The target is a PEP-CTERM sorting domain-containing protein from Pseudomonadota.

Target sequence: MIQTAVVNGVGVYNYTDANGNPATLTVTRLDGNPLGWTTTYDNLTAPAWDISPWTEPSDTIPGEKTGLRFTFSSPVNAFGLEIGDWATCCYEATRPAAIQSTYGVPAEGSGLWIRFNGGAATLPANALSENDNPGWVAESRFTNFIGAIDDSGSFTTVDFWGDGFGEALYAGGTLRFAAIRRGAIGGTVAPVPAVSDTGLLAGLLGIAAFGAYRMRRRAIR

Starting minibinder, 65 residues: MDFDTVPLNDPEGRVVLAIVDPDDEEELEELEELHKGGPFVRLEDLSESLKRRVKAMRRIFLGED

Computed backbone of the complex, before any changes:
């Protein structure tokens, strides 16, 4: 696992890939504007990026363009970051009906959205109150770590955004990423069907579209 | 894609868990049943299989080189 502390004013980070070759991680805003920064927030590793979620006319999904894009020059399959200020407010923005149906997400909440390789966006976390933030419930702190592992594949881009419009969203602190071996998290070596709806299933984190609507993986195709 | 959201400094923190590719029908049914109880899935309420999986993710991110 590679750990990289965020450095103020730095959007490009060097790493060594799984083959021992030089590689880069580049961080940009999806809207092309300069990266926003915070220098201090509670126990978050400082500095971090300040997303400040908001809508833009070019959004396909409300809030996406104020988000961050992480671009790996060599494929990885594990990515995680520290987050701050999520779920402090701003739970009442209603998602468009088309977004709800396309992505299987609830009508309301301050969400943390993620997208890999420009594929289907998913909503691994959604808050209707501060009591939906694990850090708040456990420690009375609006700080969390969020991680994702693709145990069967890899990716070169990660898009991360929030839709709690009006709340800050701090992201980064310490970035963690790797190319890990398949099955490292206890997955089996059984064939994984090439099912295009995998991103939709991943979007069922939280309570909104709870498991009754998950697409079952076909065991044999 | 598997996700885990935890408190920043609490290794026993609550889990918001999505298993994108459940290994079998039993895992799929377990996840569906757990999420009926609310937005959180507590680590202690998972089967040993799913608990090992979440702990492996946490070891990879938070405690492994």

Every structure and binding outcome here comes from prediction, and none has been measured.

## Round 1: Position 53

The first replacement is R to F at position 53, in the binder's second helix, where the arginine rests against target I185. This is predicted to weaken binding greatly, so the starting design remains the baseline. The variant cannot be placed reliably on the target, leaving no new contacts to interpret. Perhaps a rigid, uncharged ring is a poor match for this target loop.

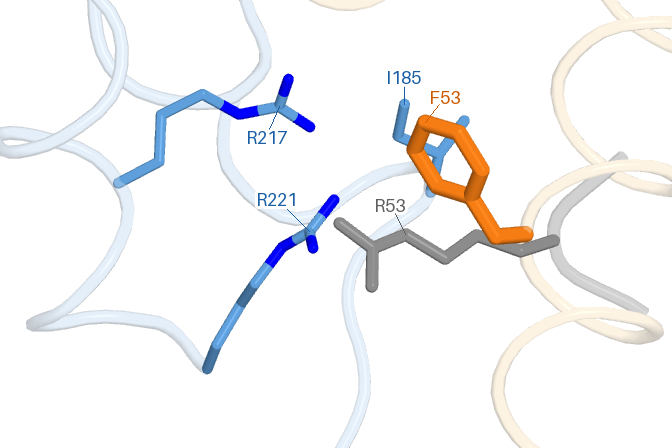
R to F at position 53 with target I185, R217 and R221; close-ups show the old side chain in gray, the new one in orange and target residues in blue. In every panel, a dashed line is a polar contact in that particular model; a bond that most other predictions lack is treated as absent in the text.

## Round 2: Position 6

In the binder's first strand, V to I at position 6 replaces a valine with no consistent target contact. The change is predicted to strengthen binding and joins the baseline. Binder I6 makes a backbone hydrogen bond with the backbone of target F145. Since valine has the same backbone groups, the extra carbon probably acts indirectly, helping the two strands sit together.

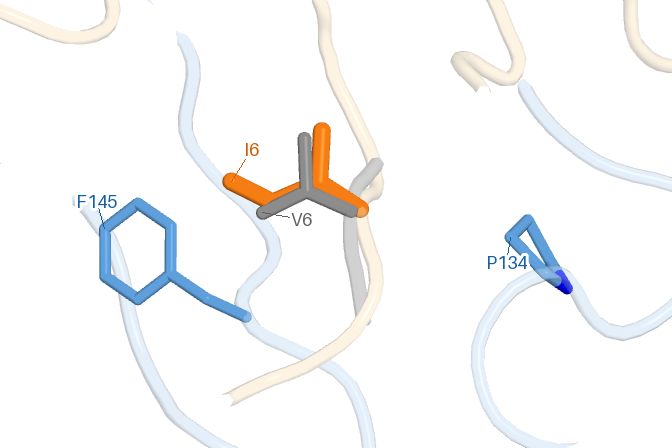
V to I at position 6, with target P134 and F145.

## Round 3: Positions 3 and 16

This round combines F to I at position 3 and V to N at position 16. The first-strand phenylalanine contacts target I114, P124 and A148, while the second-strand valine meets target P134. Binding is predicted to weaken, and the baseline stays.

The binder shifts, with its I3 against target F116 and its N16 making only glancing contacts. Lost hydrophobic packing may be the cost in this pose, though neither replacement can be blamed alone.

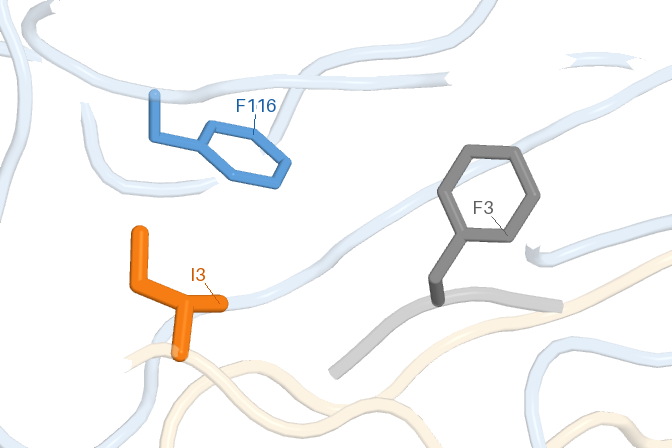
F to I at position 3 near target F116, with the old binder overlaid on the new pose.

## Round 4: Positions 24, 25 and 62

Here the replacements are D to R at position 24, E to I at position 25 and L to F at position 62. The two acids, where a loop enters the binder's first helix, only graze target F210. The second-helix leucine lies against target R176. Together these are predicted to weaken binding sharply, and none is kept.

Binder R24 brushes target G187, binder I25 meets target R217, and binder F62 contacts target F145 and R176. The pose moves, and binder F40 loses target D132. The new contacts may come at the expense of the overall fit.

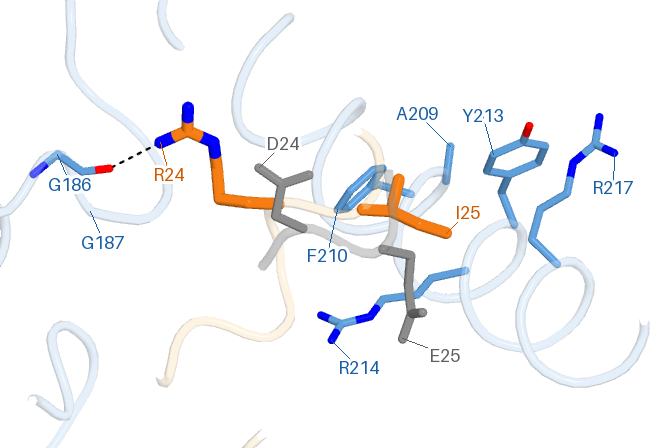
E to I at position 25 and D to R at position 24, with target residues including G187, F210 and R217.

## Round 5: Position 29

E to L at position 29 changes a first-helix residue that has no stable contact with the target. It is predicted to weaken binding and is dropped. The leucine finds no partner either, so the contacts do not explain the result.

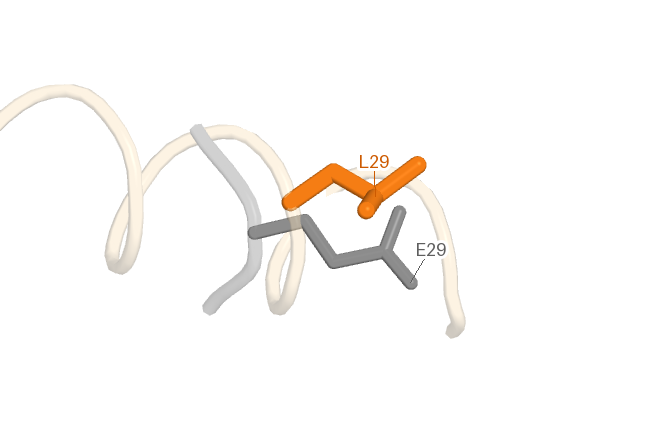
E to L at position 29, with the old binder overlaid on the new pose and no target residue near enough to draw.

## Round 6: Positions 3, 24 and 25

F to E at position 3 comes with D to N at position 24 and E to T at position 25. The phenylalanine sits against target I114, P124 and A148, and both acids skim target F210. The prediction is that binding weakens severely, so the baseline holds.

No dependable pose emerges. Putting a charge against a hydrophobic patch is a plausible cause, although the other two replacements could also contribute.

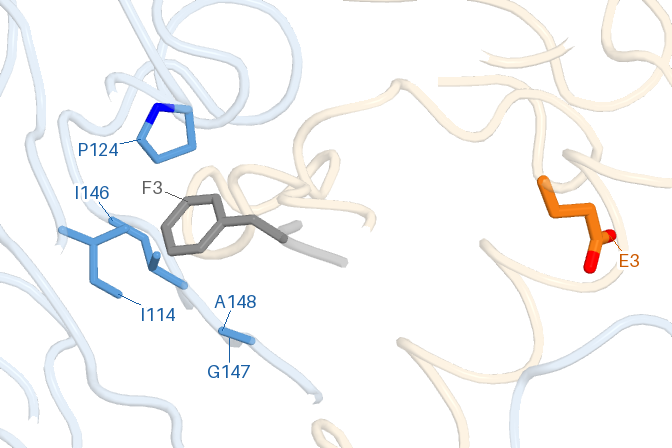
F to E at position 3, overlaid on the baseline pose, with target I114, P124, I146, G147 and A148.

## Round 7: Positions 2, 3 and 4

Three first-strand neighbors change: D to Y at position 2, F to I at position 3 and D to I at position 4. Binder D2 and D4 pair through their backbones with target I149 and G147, respectively, and D2 also touches target I185. Binder F3 covers target I114, P124 and A148. The set is predicted to strengthen binding and becomes the baseline.

The pose shifts, but the backbone bonds persist. Binder Y2 lies against target D151 and I185, and binder I3 against target P124, I146 and A148. Elsewhere, binder R53 gains a salt bridge to target D151, while binder D10 and V20 reach target A138 and T122, respectively. Tyrosine and isoleucine favor strands more than aspartate does, which may steady the pairing, but the credit belongs to the group.

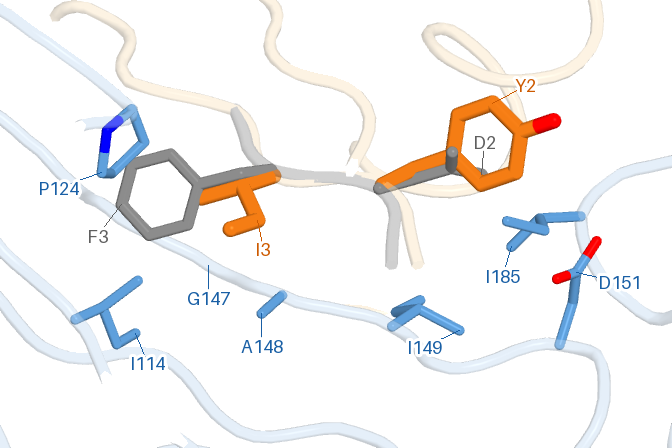
F to I at position 3 and D to Y at position 2, with target residues including P124, A148, I149, D151 and I185.

## Round 8: Positions 3, 53 and 61

This variant carries I to V at position 3, R to M at position 53 and F to M at position 61. The isoleucine contacts target P124, I146 and A148, and the arginine pairs with target D151 and touches G186. The second-helix phenylalanine nestles among target M1, A78, F79, F145, G147, A148 and I149. Binding is predicted to weaken greatly, and all three are discarded.

Binder V3 keeps the same partners, but M53 loses the salt bridge and only grazes target I185. Binder M61 no longer reaches target A78 or A148. The missing charge and a less completely filled pocket are both likely contributors.

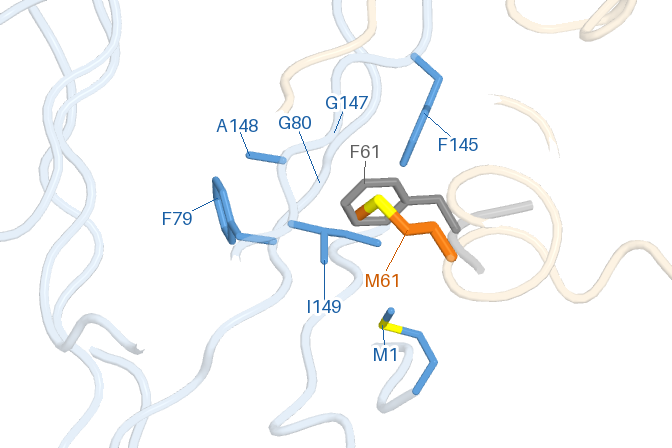
F to M at position 61, with target residues including M1, F79, F145 and I149.

## Round 9: Position 9

N to R at position 9 alters a binder loop residue whose backbone hydrogen-bonds to target E139. Predicted binding is essentially unchanged, and the baseline keeps asparagine. Arginine makes the same bond and forms no salt bridge, so its charge apparently adds little.

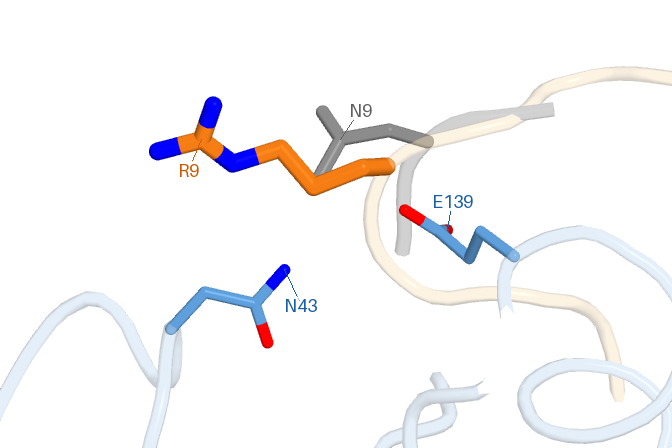
N to R at position 9, with target N43 and E139.

## Round 10: Position 62

The binder's L62 now touches target F145 and R176, and the replacement is L to W at position 62. This is predicted to leave binding about the same and is not carried forward. Tryptophan meets the same two residues, suggesting that extra bulk finds little more to grip.

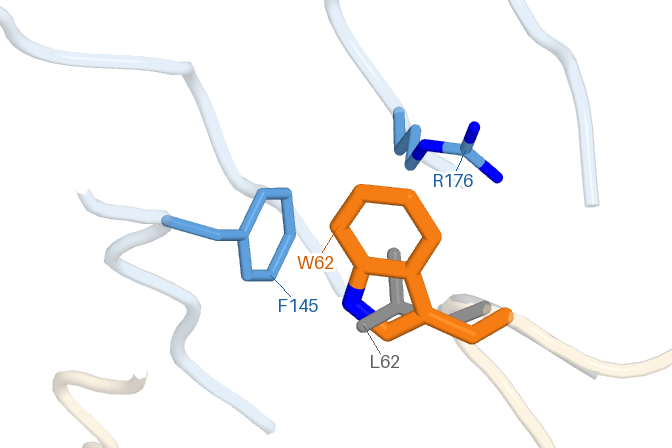
L to W at position 62, with target F145 and R176.

## Round 11: Positions 6, 53 and 57

The replacements are I to Y at position 6, R to K at position 53 and M to F at position 57. The isoleucine bonds to and rests on target F145, and the arginine engages target D151 and G186. The second-helix methionine contacts target A148, I149 and I185. The combination is predicted to weaken binding, leaving the baseline in place.

Binder Y6 preserves the contacts with target F145. Binder K53 touches target I185 without a salt bridge, and binder F57 trades target I185 for G147. Lysine may lack the reach and hydrogen-bonding geometry of arginine, though its effect is not isolated.

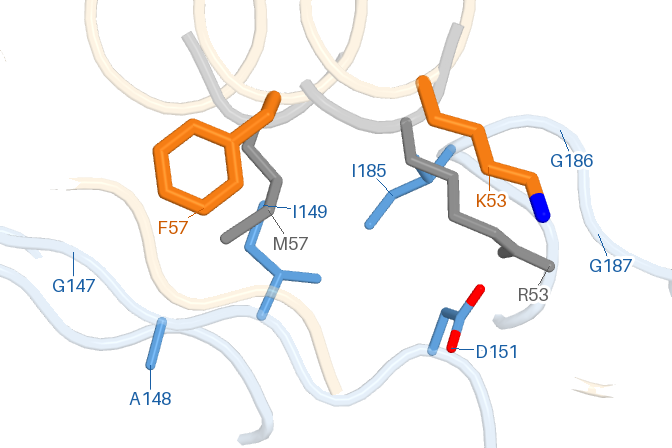
M to F at position 57 and R to K at position 53, with target residues including G147, I149, D151 and I185.

## Round 12: Position 2

Y to A at position 2 removes the ring that lies against target D151 and I185. Binding is predicted to weaken, so tyrosine stays. Alanine retains the backbone bond to target I149 but loses the packing, and the salt bridge from binder R53 to target D151 also disappears. The ring probably supplies contact surface and may help organize its neighbors.

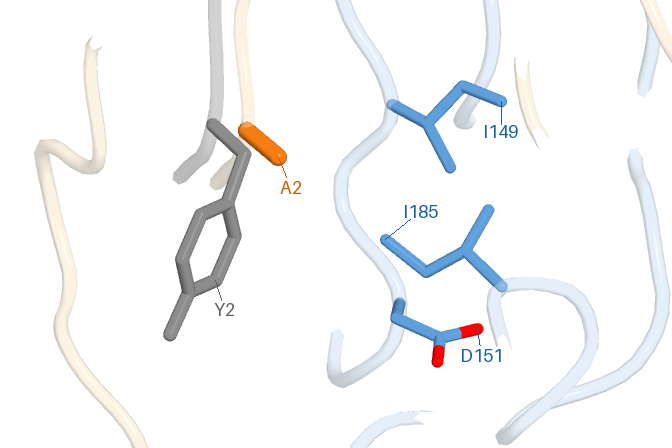
Y to A at position 2, with target I149, D151 and I185.

## Round 13: Positions 2, 6 and 62

Y to I at position 2 is combined with I to E at position 6 and L to F at position 62. In the baseline, the tyrosine contacts target I149, D151 and I185, the isoleucine target F145, and the leucine target F145 and R176. These replacements are predicted to weaken binding and are set aside.

Binder I2 keeps target I149 and I185 but misses D151, while binder E6 and F62 retain their predecessors' partners. Binder V20 loses target T122. The missing ring at position 2, or a charge beside target F145, could account for the decline.

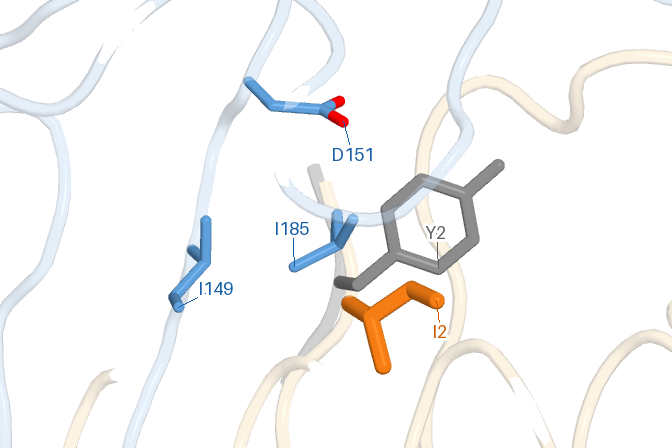
Y to I at position 2, with target I149, D151 and I185.

## Round 14: Positions 16 and 18

The binder's second strand receives V to N at position 16 and A to T at position 18. The valine touches target A125 and P134, and the alanine target P124. The pair is predicted to strengthen binding, and both enter the baseline.

Binder N16 hydrogen-bonds to the backbone of target P124, which binder T18 only brushes. As the pose shifts, binder T5 also bonds to that backbone, and binder I3 moves from target I146 and A148 toward I114. Satisfying the target backbone may explain the gain. The same asparagine made no such bond in round 3, so its value seems to depend on the surrounding sequence.

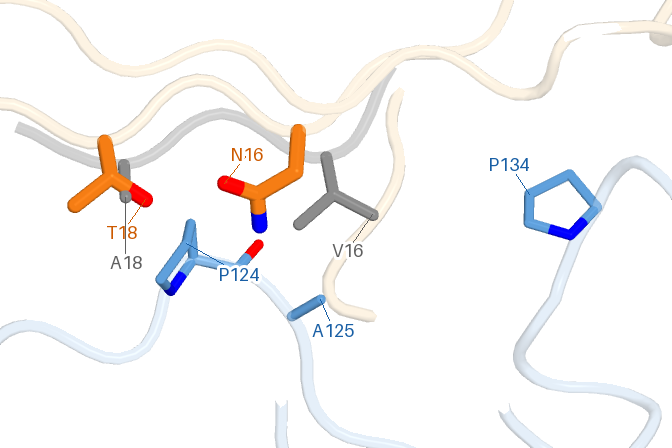
V to N at position 16 and A to T at position 18, with target P124, A125 and P134.

## Round 15: Position 32

E to Y at position 32 replaces a first-helix glutamate with no lasting target contact. Little change in binding is predicted, and the baseline stands. Although the pose shifts, the tyrosine also lacks a steady partner, which probably explains its small effect.

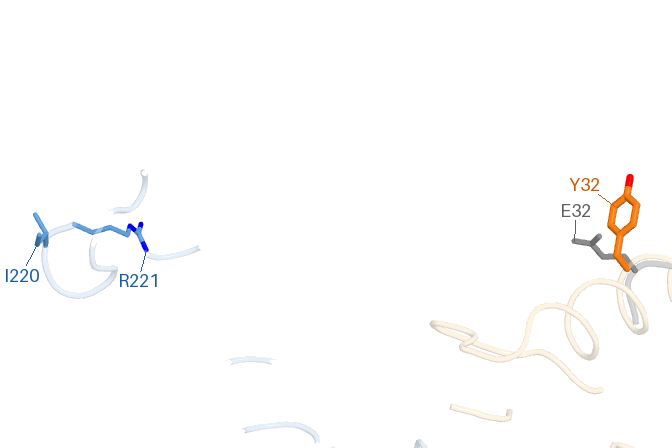
E to Y at position 32, with target I220 and R221.

## Round 16: Positions 6 and 24

I to L at position 6 accompanies D to E at position 24. The isoleucine both pairs with and leans on target F145, while the loop aspartate has no regular partner. Binding is predicted to weaken substantially, so neither is retained.

Binder L6 keeps the backbone bond but loses the packing, and binder E24 just grazes target T198. The pose changes, and binder T5 loses its bond to target P124. Leucine branches farther from the backbone than isoleucine and may seat the strand less well, though a contribution from position 24 cannot be excluded.

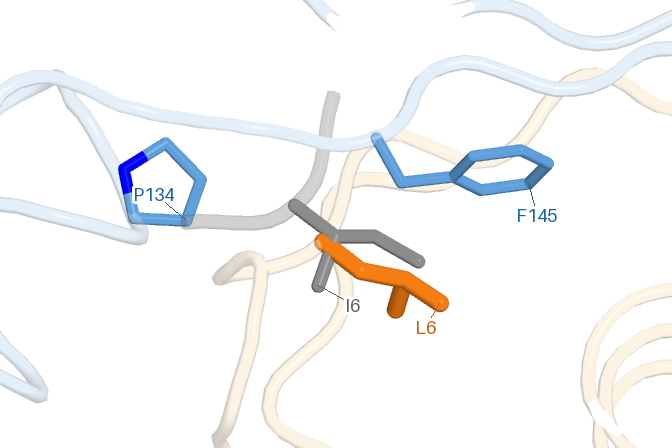
I to L at position 6, with target P134 and F145.

## Round 17: Positions 8 and 53

This round pairs L to I at position 8 with R to A at position 53. The loop leucine makes a backbone bond to target T143 and rests against T143 and N144. The arginine now hydrogen-bonds to the backbone of target G186. The pair is predicted to weaken binding and is not adopted.

Binder I8 preserves the leucine's contacts, whereas A53 loses the hydrogen bond and scarcely reaches target I185. In the shifted pose, binder I60 also loses target A184. Removing arginine is the likelier cause, consistent with the other variants at position 53.

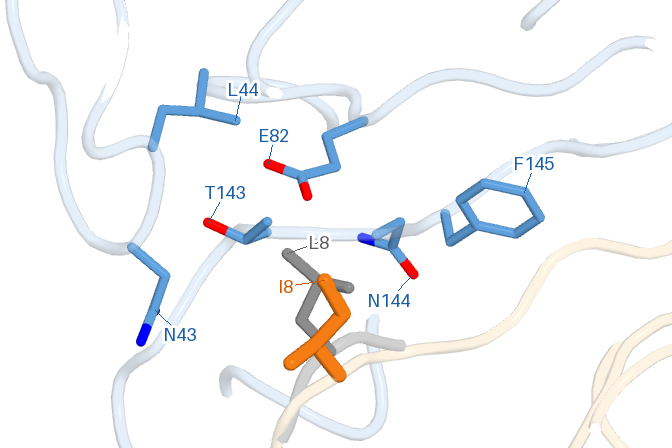
L to I at position 8, with target residues including T143, N144 and F145.

## What the predictions favor

The best design overall is the round 14 variant: MYIITIPLNDPEGRVNLTIVDPDDEEELEELEELHKGGPFVRLEDLSESLKRRVKAMRRIFLGED

It carries Y2, I3, I4, I6, N16 and T18, which together are predicted to strengthen binding greatly over the start, with a confidently modelled interface.

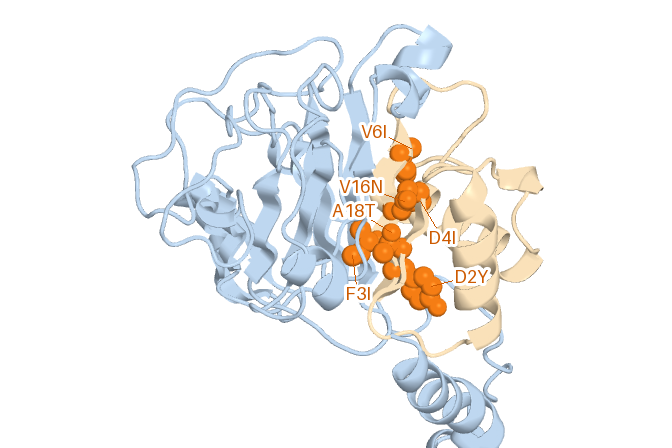
The final complex, with the target in pale blue, the binder in pale orange and side chains that differ from the start as orange spheres.

The predictions favor a binder strand whose positions 2, 4 and 6 pair with the backbones of target I149, G147 and F145, continuing through binder L8 to target T143. The preferred side chains are tyrosine at position 2, against target I185, and branched hydrophobic isoleucines at 3, 4 and 6. Small polar residues at binder positions 5 and 16 supply hydrogen bonds to the backbone of target P124. Several of these preferences rest on grouped replacements.

On the binder's second helix, the favored arrangement has aromatic F61 in the pocket around target F79 and F145, with hydrophobic M57 and I60 against target I149. Arginine is preferred at position 53, where it can reach target D151 or G186.

Larger side chains at binder positions 9, 32 and 62 bring no predicted benefit. The predictions argue against replacing binder R53, trimming Y2 or putting leucine at position 29. More tentatively, they disfavor acids at positions 3 and 6, leucine at 6, changes at 24 and 25, and loss of the ring at 61.